Edits to a minibinder against a type III secretion system chaperone

The binder covered a surface of the type III secretion system chaperone from Prosthecomicrobium hirschii made up of an exposed β-strand edge, the neighbouring loops and parts of two helices. Nonpolar side chains lay between the strand and the helices, bordered by charged, mostly acidic residues. All structures and effects on binding described here were predicted by computation, and none was measured experimentally.

Target sequence: MRDLHEFIHELRGRIGLDTLAFDADGRFELVFGDTIEVTVHRVADRAVELACTIDDPVRAGDAARLARILSLNHLGQATGAGRLALDPVDGALVLCERIDLDSLDGNGLEARMLDFVQRAAAWSSGELDDLLDPEPADDPAIGRESFTTIRV

Starting binder sequence (68 residues): MRYRVSPEAVREMMRRAIIRIIEEAARQGLINPRLLSKEEREEAADYFEEDGISLEAAADYYAELARQ

At the start, the binder's short N-terminal strand paired with the backbone of target Glu29 and Val31. Its first helix lay against target Ile15, Phe32 and the helical face running from Asn107 to Gln118, which the start of its third helix also reached. A script chose the edits, all in the binder. Each variant was built on, and compared with, the best design so far, called the baseline.

1. Ala9Val/Arg20Tyr/Arg41Lys/Asp60Arg ranked better and became the baseline. Arg20 had formed a salt bridge with target Glu110 and hydrogen bonds with target Asn107, but lay near the like charge of target Arg14. Tyr20 instead rested against target Asn107, Gly108 and Ala111, where small side chains plausibly left room for a flat ring. Val9 kept the contact with target Ile15, while positions 41 and 60 stayed off the interface. The pose shifted, bringing binder Ala17 onto target Ala111 and loosening the third helix's contacts. No single edit could be credited.

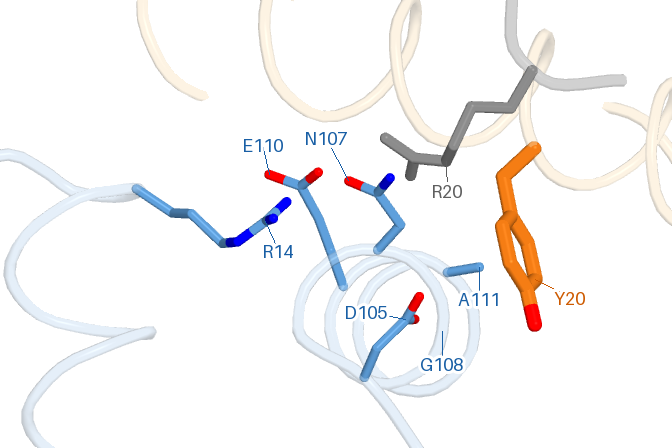
Arg20Tyr near target Arg14, Asn107, Gly108, Glu110 and Ala111, with the old side chain in gray, the new one in orange and target residues in blue. These views use one predicted model apiece and draw its polar contacts as dashes; a bond that most other predictions lack is treated as absent in the text.

2. Val10Ile ranked about the same, and the baseline stood. Both side chains touched target Phe32 from the first helix, suggesting that the extra carbon fitted but added little. Elsewhere, binder Leu55 settled against target Ala111, Leu114 and Asp115, and the backbone of binder Asp51 lost a hydrogen bond to target Gln118.

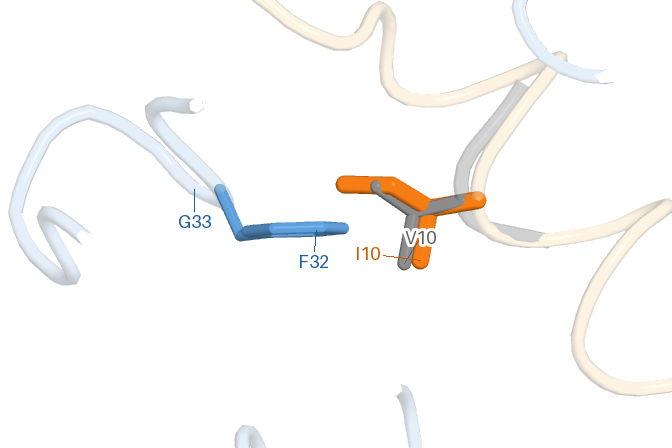
Val10Ile beside target Phe32 and Gly33.

3. With Val10Ile/Met14Gln/Ala44Ile, the design ranked worse. Ile10 again met target Phe32, Gln14 touched target Leu114 where Met14 had touched target Gln118, and position 44, in the second helix, remained away from the target. Since Val10Ile alone had been neutral, the other edits or the combination were probably responsible.

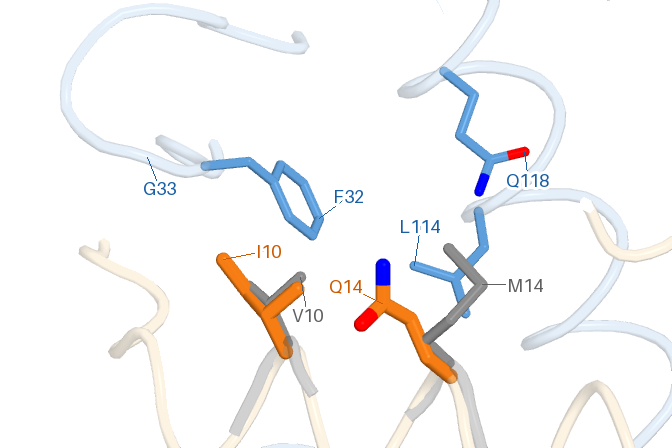
Met14Gln and Val10Ile with target Phe32, Gly33, Leu114 and Gln118.

4. Arg2Asp/Tyr3Leu/Arg4Leu/Asp51Thr ranked far worse, and the binder could not be placed reliably. In the baseline, Arg2 and Arg4 had formed salt bridges with target Glu37 and Asp34, respectively. Tyr3 had nestled among target Leu17, Thr19, Leu20 and Phe28, hydrogen bonding to the backbone of target Thr19 and Ala21. Losing these side chains, and adding an acid beside an acidic strand, may have undone the pairing.

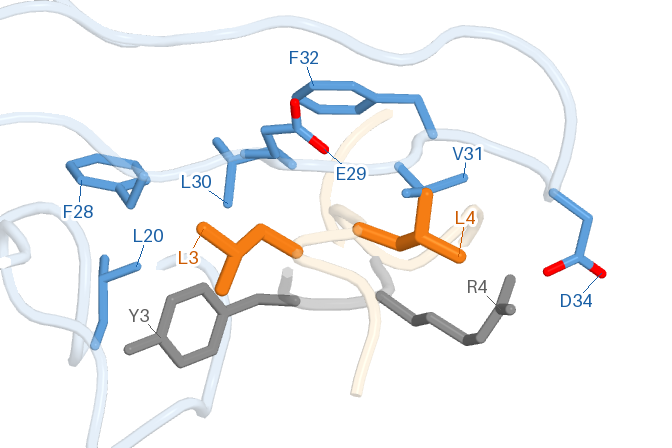
Tyr3Leu and Arg4Leu near target Leu20, Phe28, Val31 and Asp34, with the variant superposed on the baseline pose.

5. The variant Met13Ile/Arg16Leu/Tyr20Phe/Ala63Val ranked worse. It adopted a different pose, with Phe20 against target Ala78, Arg119, Ala122, Trp123 and Leu128, away from the Tyr20 site. Ile13 exchanged target Ile15 and Glu110 for Phe32, Val117 and Gln118, while keeping target Leu114. Leu16 met target Gln118 and could not replace the arginine's salt bridge to target Glu110; Val63 made no lasting contact. The lost polar groups and altered shape may together have dislodged the first helix.

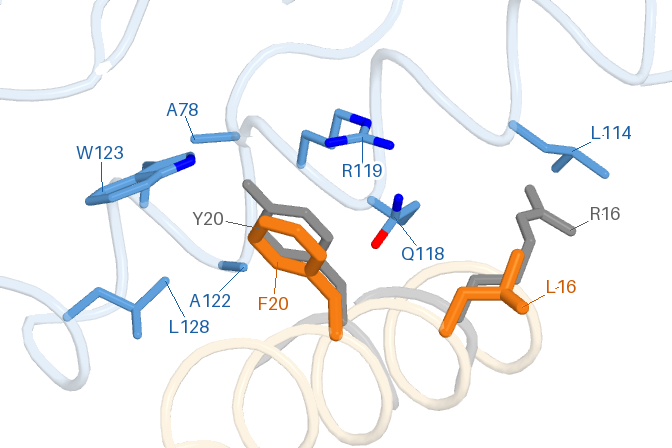
Tyr20Phe and Arg16Leu near target Ala78, Gln118, Arg119 and Trp123, with the baseline binder superposed on the variant's pose.

6. Glu23Asp/Tyr62Phe/Ala66Gly ranked better, and all three edits were carried forward. None of these helical positions contacted the target steadily, before or after. Binder Leu55 gained contacts with target Ala111, Leu114 and Asp115, while binder Met14 and Asp51 left target Gln118. Similar changes at positions 55 and 51 had brought no benefit in variant 2, so the contacts did not explain the gain.

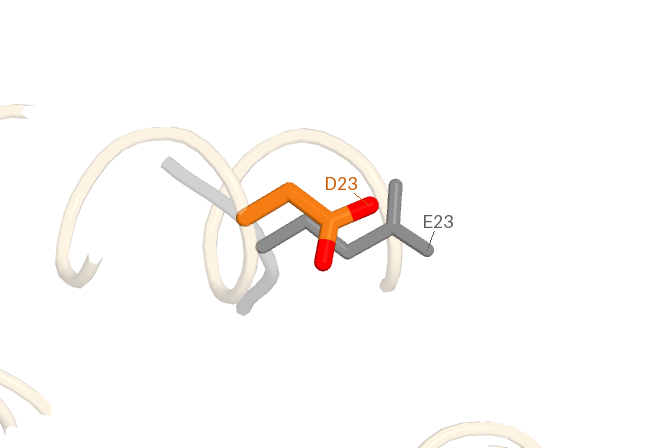
Glu23Asp, with no target residue near enough to be drawn.

7. For Tyr3Ser/Val5Trp/Ser54Tyr, the design ranked far worse. No dependable binding arrangement emerged. Serine was too short to fill the Tyr3 site, and tryptophan was probably too bulky where Val5, just past the strand, had fitted against target Leu30 and Phe32. Ser54, in a loop, had only grazed target Gln118. The individual effects were not resolved.

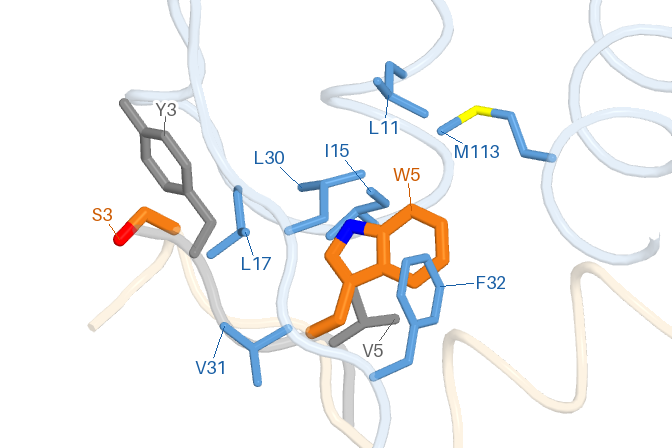
Tyr3Ser and Val5Trp near target Ile15, Leu17, Leu30 and Phe32, with the variant superposed on the baseline pose.

8. The single edit Leu55Lys ranked far worse. Leu55, at the start of the third helix, had lain against target Ala111, Leu114 and Asp115, its backbone hydrogen bonded to target Gln118. Lys55 held no steady contact, even with the acidic target Asp115, and the salt bridge from binder Glu56 to target Arg119 also disappeared. The likely reason was that a charged side chain could not be buried on this largely nonpolar patch.

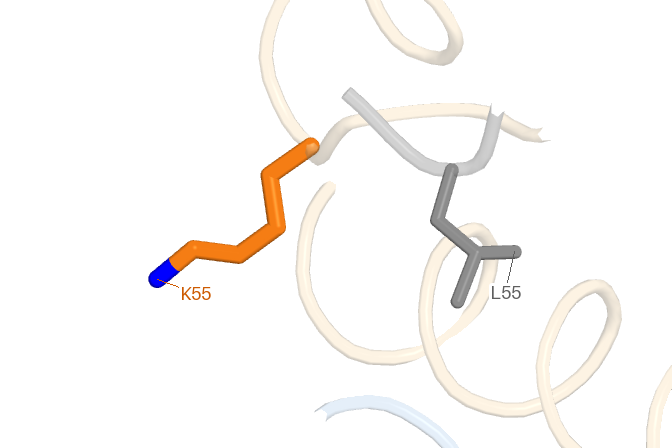
Leu55Lys, with the baseline binder superposed on the variant's pose and no target residue within drawing range.

9. Arg2Trp/Met13Leu/Tyr20Ile also ranked far worse, leaving the binder's position uncertain. Tryptophan could not reproduce the salt bridges from Arg2 to target Glu29 and Glu37. The branched replacements may also have fitted poorly where Met13 had met target Glu110 and Leu114, and where Tyr20 had covered target Gly108.

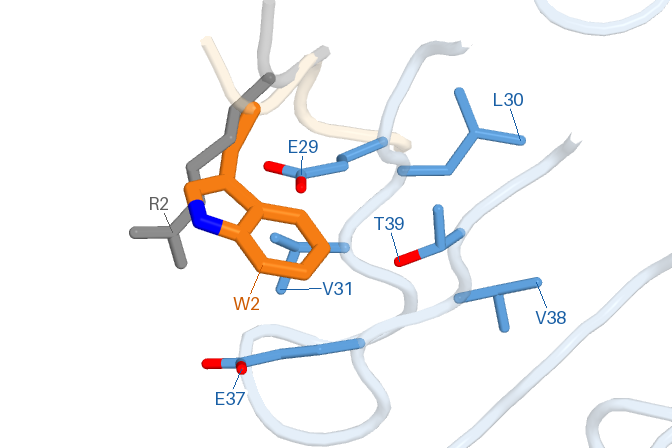
Arg2Trp beside target Glu29, Val31 and Glu37.

10. Asp51Gln ranked better and was kept in the baseline. Neither side chain at this second-helix position touched the target steadily, so the contacts offered no explanation. Removing a negative charge may have suited the acidic target, or glutamine may have favored the helix.

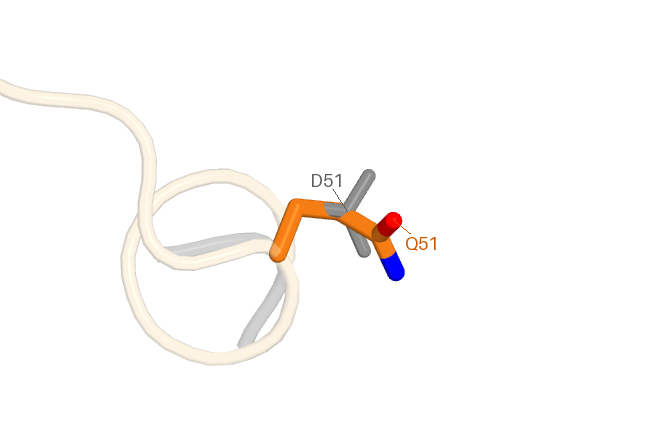
Asp51Gln, with no target residue close enough to appear.

11. Tyr20Arg/Asp23Glu/Ser54Asp, which restored the starting residues at positions 20 and 23, ranked far worse. Arg20 regained its salt bridge with target Glu110, but again approached target Arg14 and no longer covered target Gly108 and Ala111. Glu23 stayed off the interface, and Asp54 only brushed target Gln118, as serine had. The result agreed with variant 1 in suggesting a preference for tyrosine, although the added acid could also have mattered.

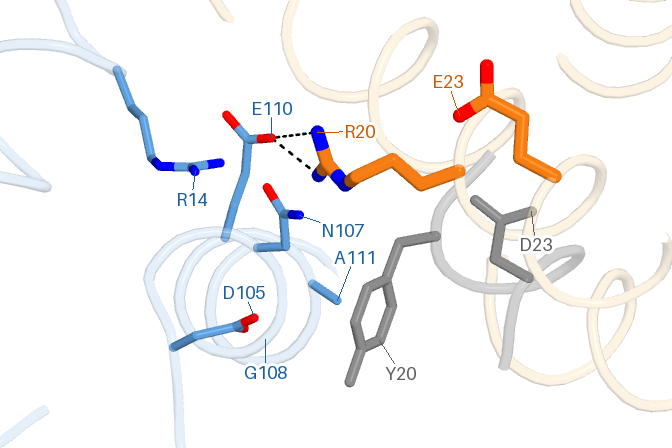
Tyr20Arg and Asp23Glu, shown with target Arg14, Asn107, Gly108, Glu110 and Ala111.

12. The combination Met13Ile/Tyr20Phe/Gln51Ser ranked far worse. The altered pose of variant 5 recurred: Phe20 moved to the patch around target Trp123, and Ile13 left target Ile15 and Glu110 to lie against target Phe32, Leu114 and Val117. Ser51 had no steady partner. Because both variants contained Met13Ile and Tyr20Phe, one or both edits probably drove the rearrangement.

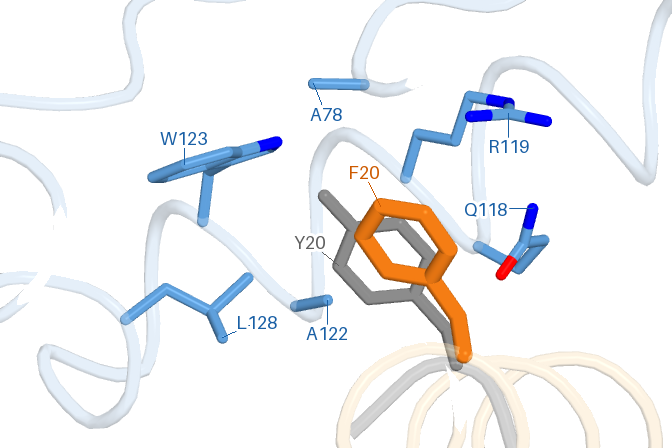
Tyr20Phe near target Ala78, Ala122, Trp123 and Leu128, with the baseline binder superposed on the variant's pose.

13. Met1Gln/Val5Ala/Arg16Pro/Leu55Val ranked far worse. No trustworthy complex was obtained. Met1 had bonded to target Glu29 only through its backbone, but the other edits affected interface side chains. Ala5 offered less surface to target Ile15, Leu30 and Phe32, and Val55 had less reach than leucine. Pro16 removed the charge facing target Glu110 and probably disturbed the first helix.

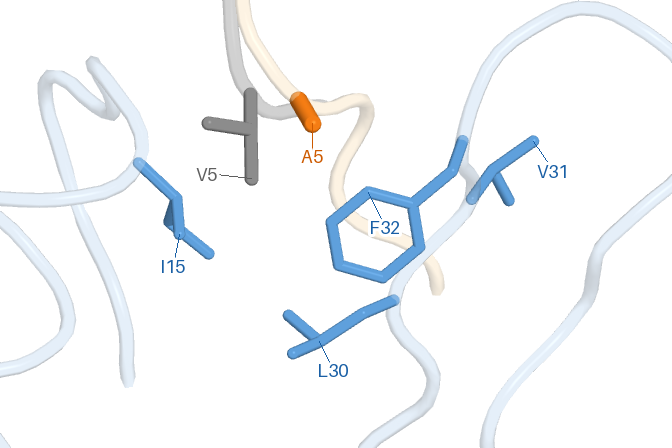
Val5Ala beside target Ile15, Leu30, Val31 and Phe32.

14. With Arg2Pro/Arg4Tyr/Tyr20Phe/Glu56Leu, the design ranked worse. Pro2 and Tyr4 touched target Val31, and Leu56 skimmed target Asp115 and Arg119, but the salt bridges to target Glu29, Glu37, Asp34 and Arg119 were gone. Binder Met1 also lost its backbone pairing, and new contacts with target Gly33 evidently did not compensate. Phe20 stayed on target Asn107, Gly108 and Ala111, making Met13Ile the likelier contributor to the rearrangements in variants 5 and 12.

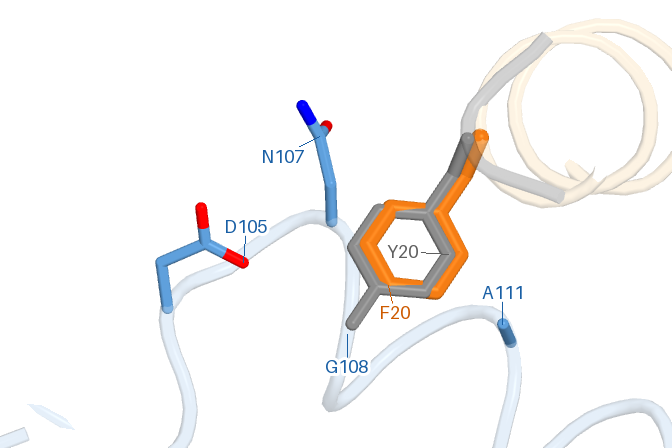
Tyr20Phe beside target Asp105, Asn107, Gly108 and Ala111.

15. Arg4Gly/Val5Tyr/Arg16Tyr/Tyr20His ranked far worse, and its placement on the target was unreliable. The edits removed the arginines that had paired with target Asp34 and Glu110 and put a smaller, more polar ring at position 20. Tyr5, like the earlier tryptophan, may have crowded the space among target Ile15, Leu30 and Phe32.

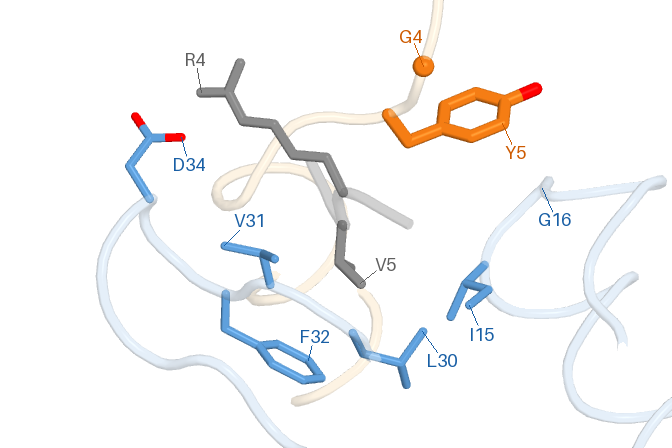
Val5Tyr and Arg4Gly near target Ile15, Leu30, Phe32 and Asp34, with the variant superposed on the baseline pose.

16. Met14Gln left the ranking essentially unchanged and was not adopted. Gln14 preserved the contact with target Leu114 and added a hydrogen bond to target Gln118, perhaps offsetting the cost of a more polar side chain. Although the baseline had since changed, this suggested that Met14Gln alone did not account for variant 3.

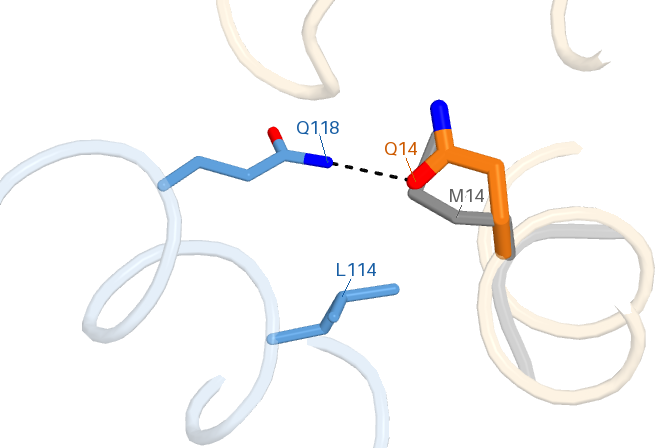
Met14Gln beside target Leu114 and Gln118.

17. The variant Ala17Ile/Tyr20Lys/Ser54Asp ranked worse. Ala17 had sat against target Ala111, whereas Ile17 met target Leu114 and Gln118 in a shifted pose. Lys20 left the tyrosine's site for a salt bridge with target Asp115 and a hydrogen bond to target Gln118, and Asp54 made no steady contact. Binder Tyr3, Arg4 and Val5 lost interactions with target Thr19, Asp34 and Leu30, respectively. Added bulk at position 17 may have helped displace the helix.

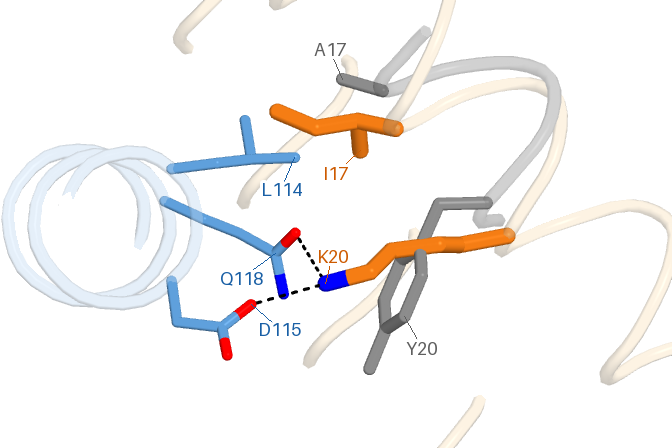
Tyr20Lys and Ala17Ile near target Leu114, Asp115 and Gln118, with the baseline binder superposed on the variant's pose.

18. Arg16Asn, on its own, ranked worse. Asn16 touched target Asn107 and hydrogen bonded to target Glu110, where arginine had formed a salt bridge. That bridge was apparently worth more than relief from the nearby positive charge of target Arg14, although asparagine's weaker preference for helices may have contributed.

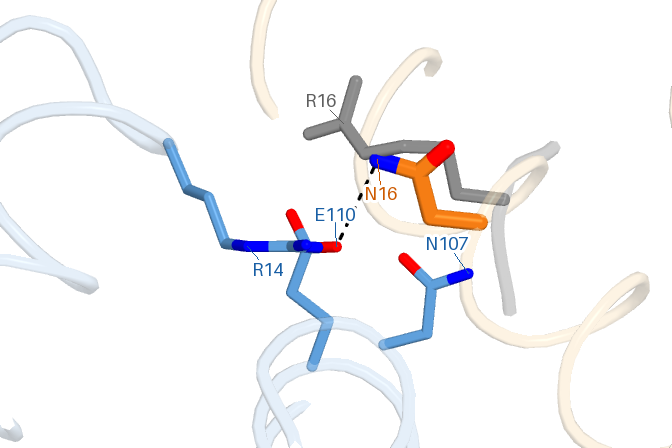
Arg16Asn beside target Arg14, Asn107 and Glu110.

19. Met1Arg/Arg4Leu/Val10Leu/Leu55Phe ranked far worse. Arg1 kept the backbone bond to target Glu29, and Leu10 still met target Phe32. However, Leu4 traded the salt bridge with target Asp34 for contact with target Val31. Phe55 touched target Asp115 and Gln118 but lost target Ala111, Leu114 and the backbone hydrogen bond, suggesting that the ring fitted the leucine site poorly. Either loss could have contributed.

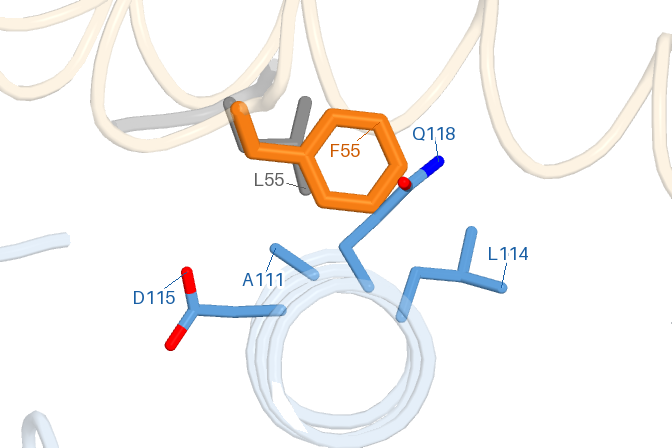
Leu55Phe beside target Ala111, Leu114, Asp115 and Gln118.

The best design was variant 10, which carried Ala9Val/Arg20Tyr/Glu23Asp/Arg41Lys/Asp51Gln/Asp60Arg/Tyr62Phe/Ala66Gly. It ranked far better than the starting binder, and its interface was predicted with confidence.

Final binder sequence: MRYRVSPEVVREMMRRAIIYIIDEAARQGLINPRLLSKEEKEEAADYFEEQGISLEAAARYFAELGRQ

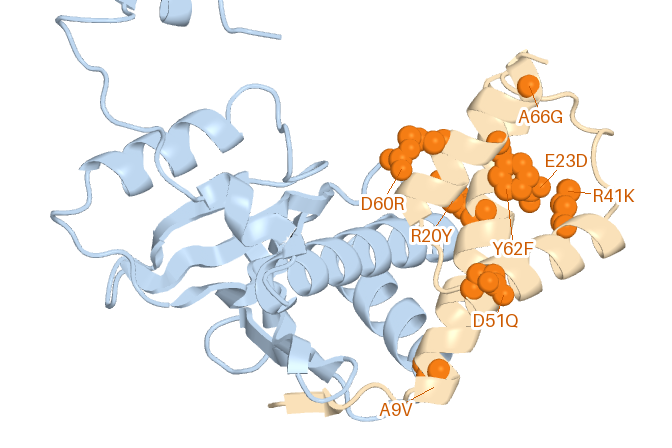
The whole final complex, with the target in pale blue, the binder in pale orange and side chains that differ from the start as orange spheres.

Overall, the predictions favored a binder strand paired with target Glu29 and Val31, with arginines at positions 2 and 4 facing target Glu29, Glu37 and Asp34. Tyr3 supplied both a ring and a hydrogen-bonding hydroxyl, and Val5 a compact nonpolar side chain. Along the first helix, they favored valine at 9, flexible Met13 near target Leu114, small Ala17 against target Ala111 and tyrosine over target Gly108. These preferences rested on combined edits, whereas single edits supported a positive charge at 16 for target Glu110, leucine over lysine at 55, and glutamine over aspartate at 51, outside the interface. Binder Glu56 complemented target Arg119. Position 10 tolerated isoleucine, and position 14 glutamine.

The predictions argued most directly against charging position 55 or replacing Arg16 with a short neutral residue. They also disfavored variants that stripped the strand of its arginines or tyrosine, resized Val5 or Leu55, branched position 13, enlarged Ala17 or put a positive charge at position 20.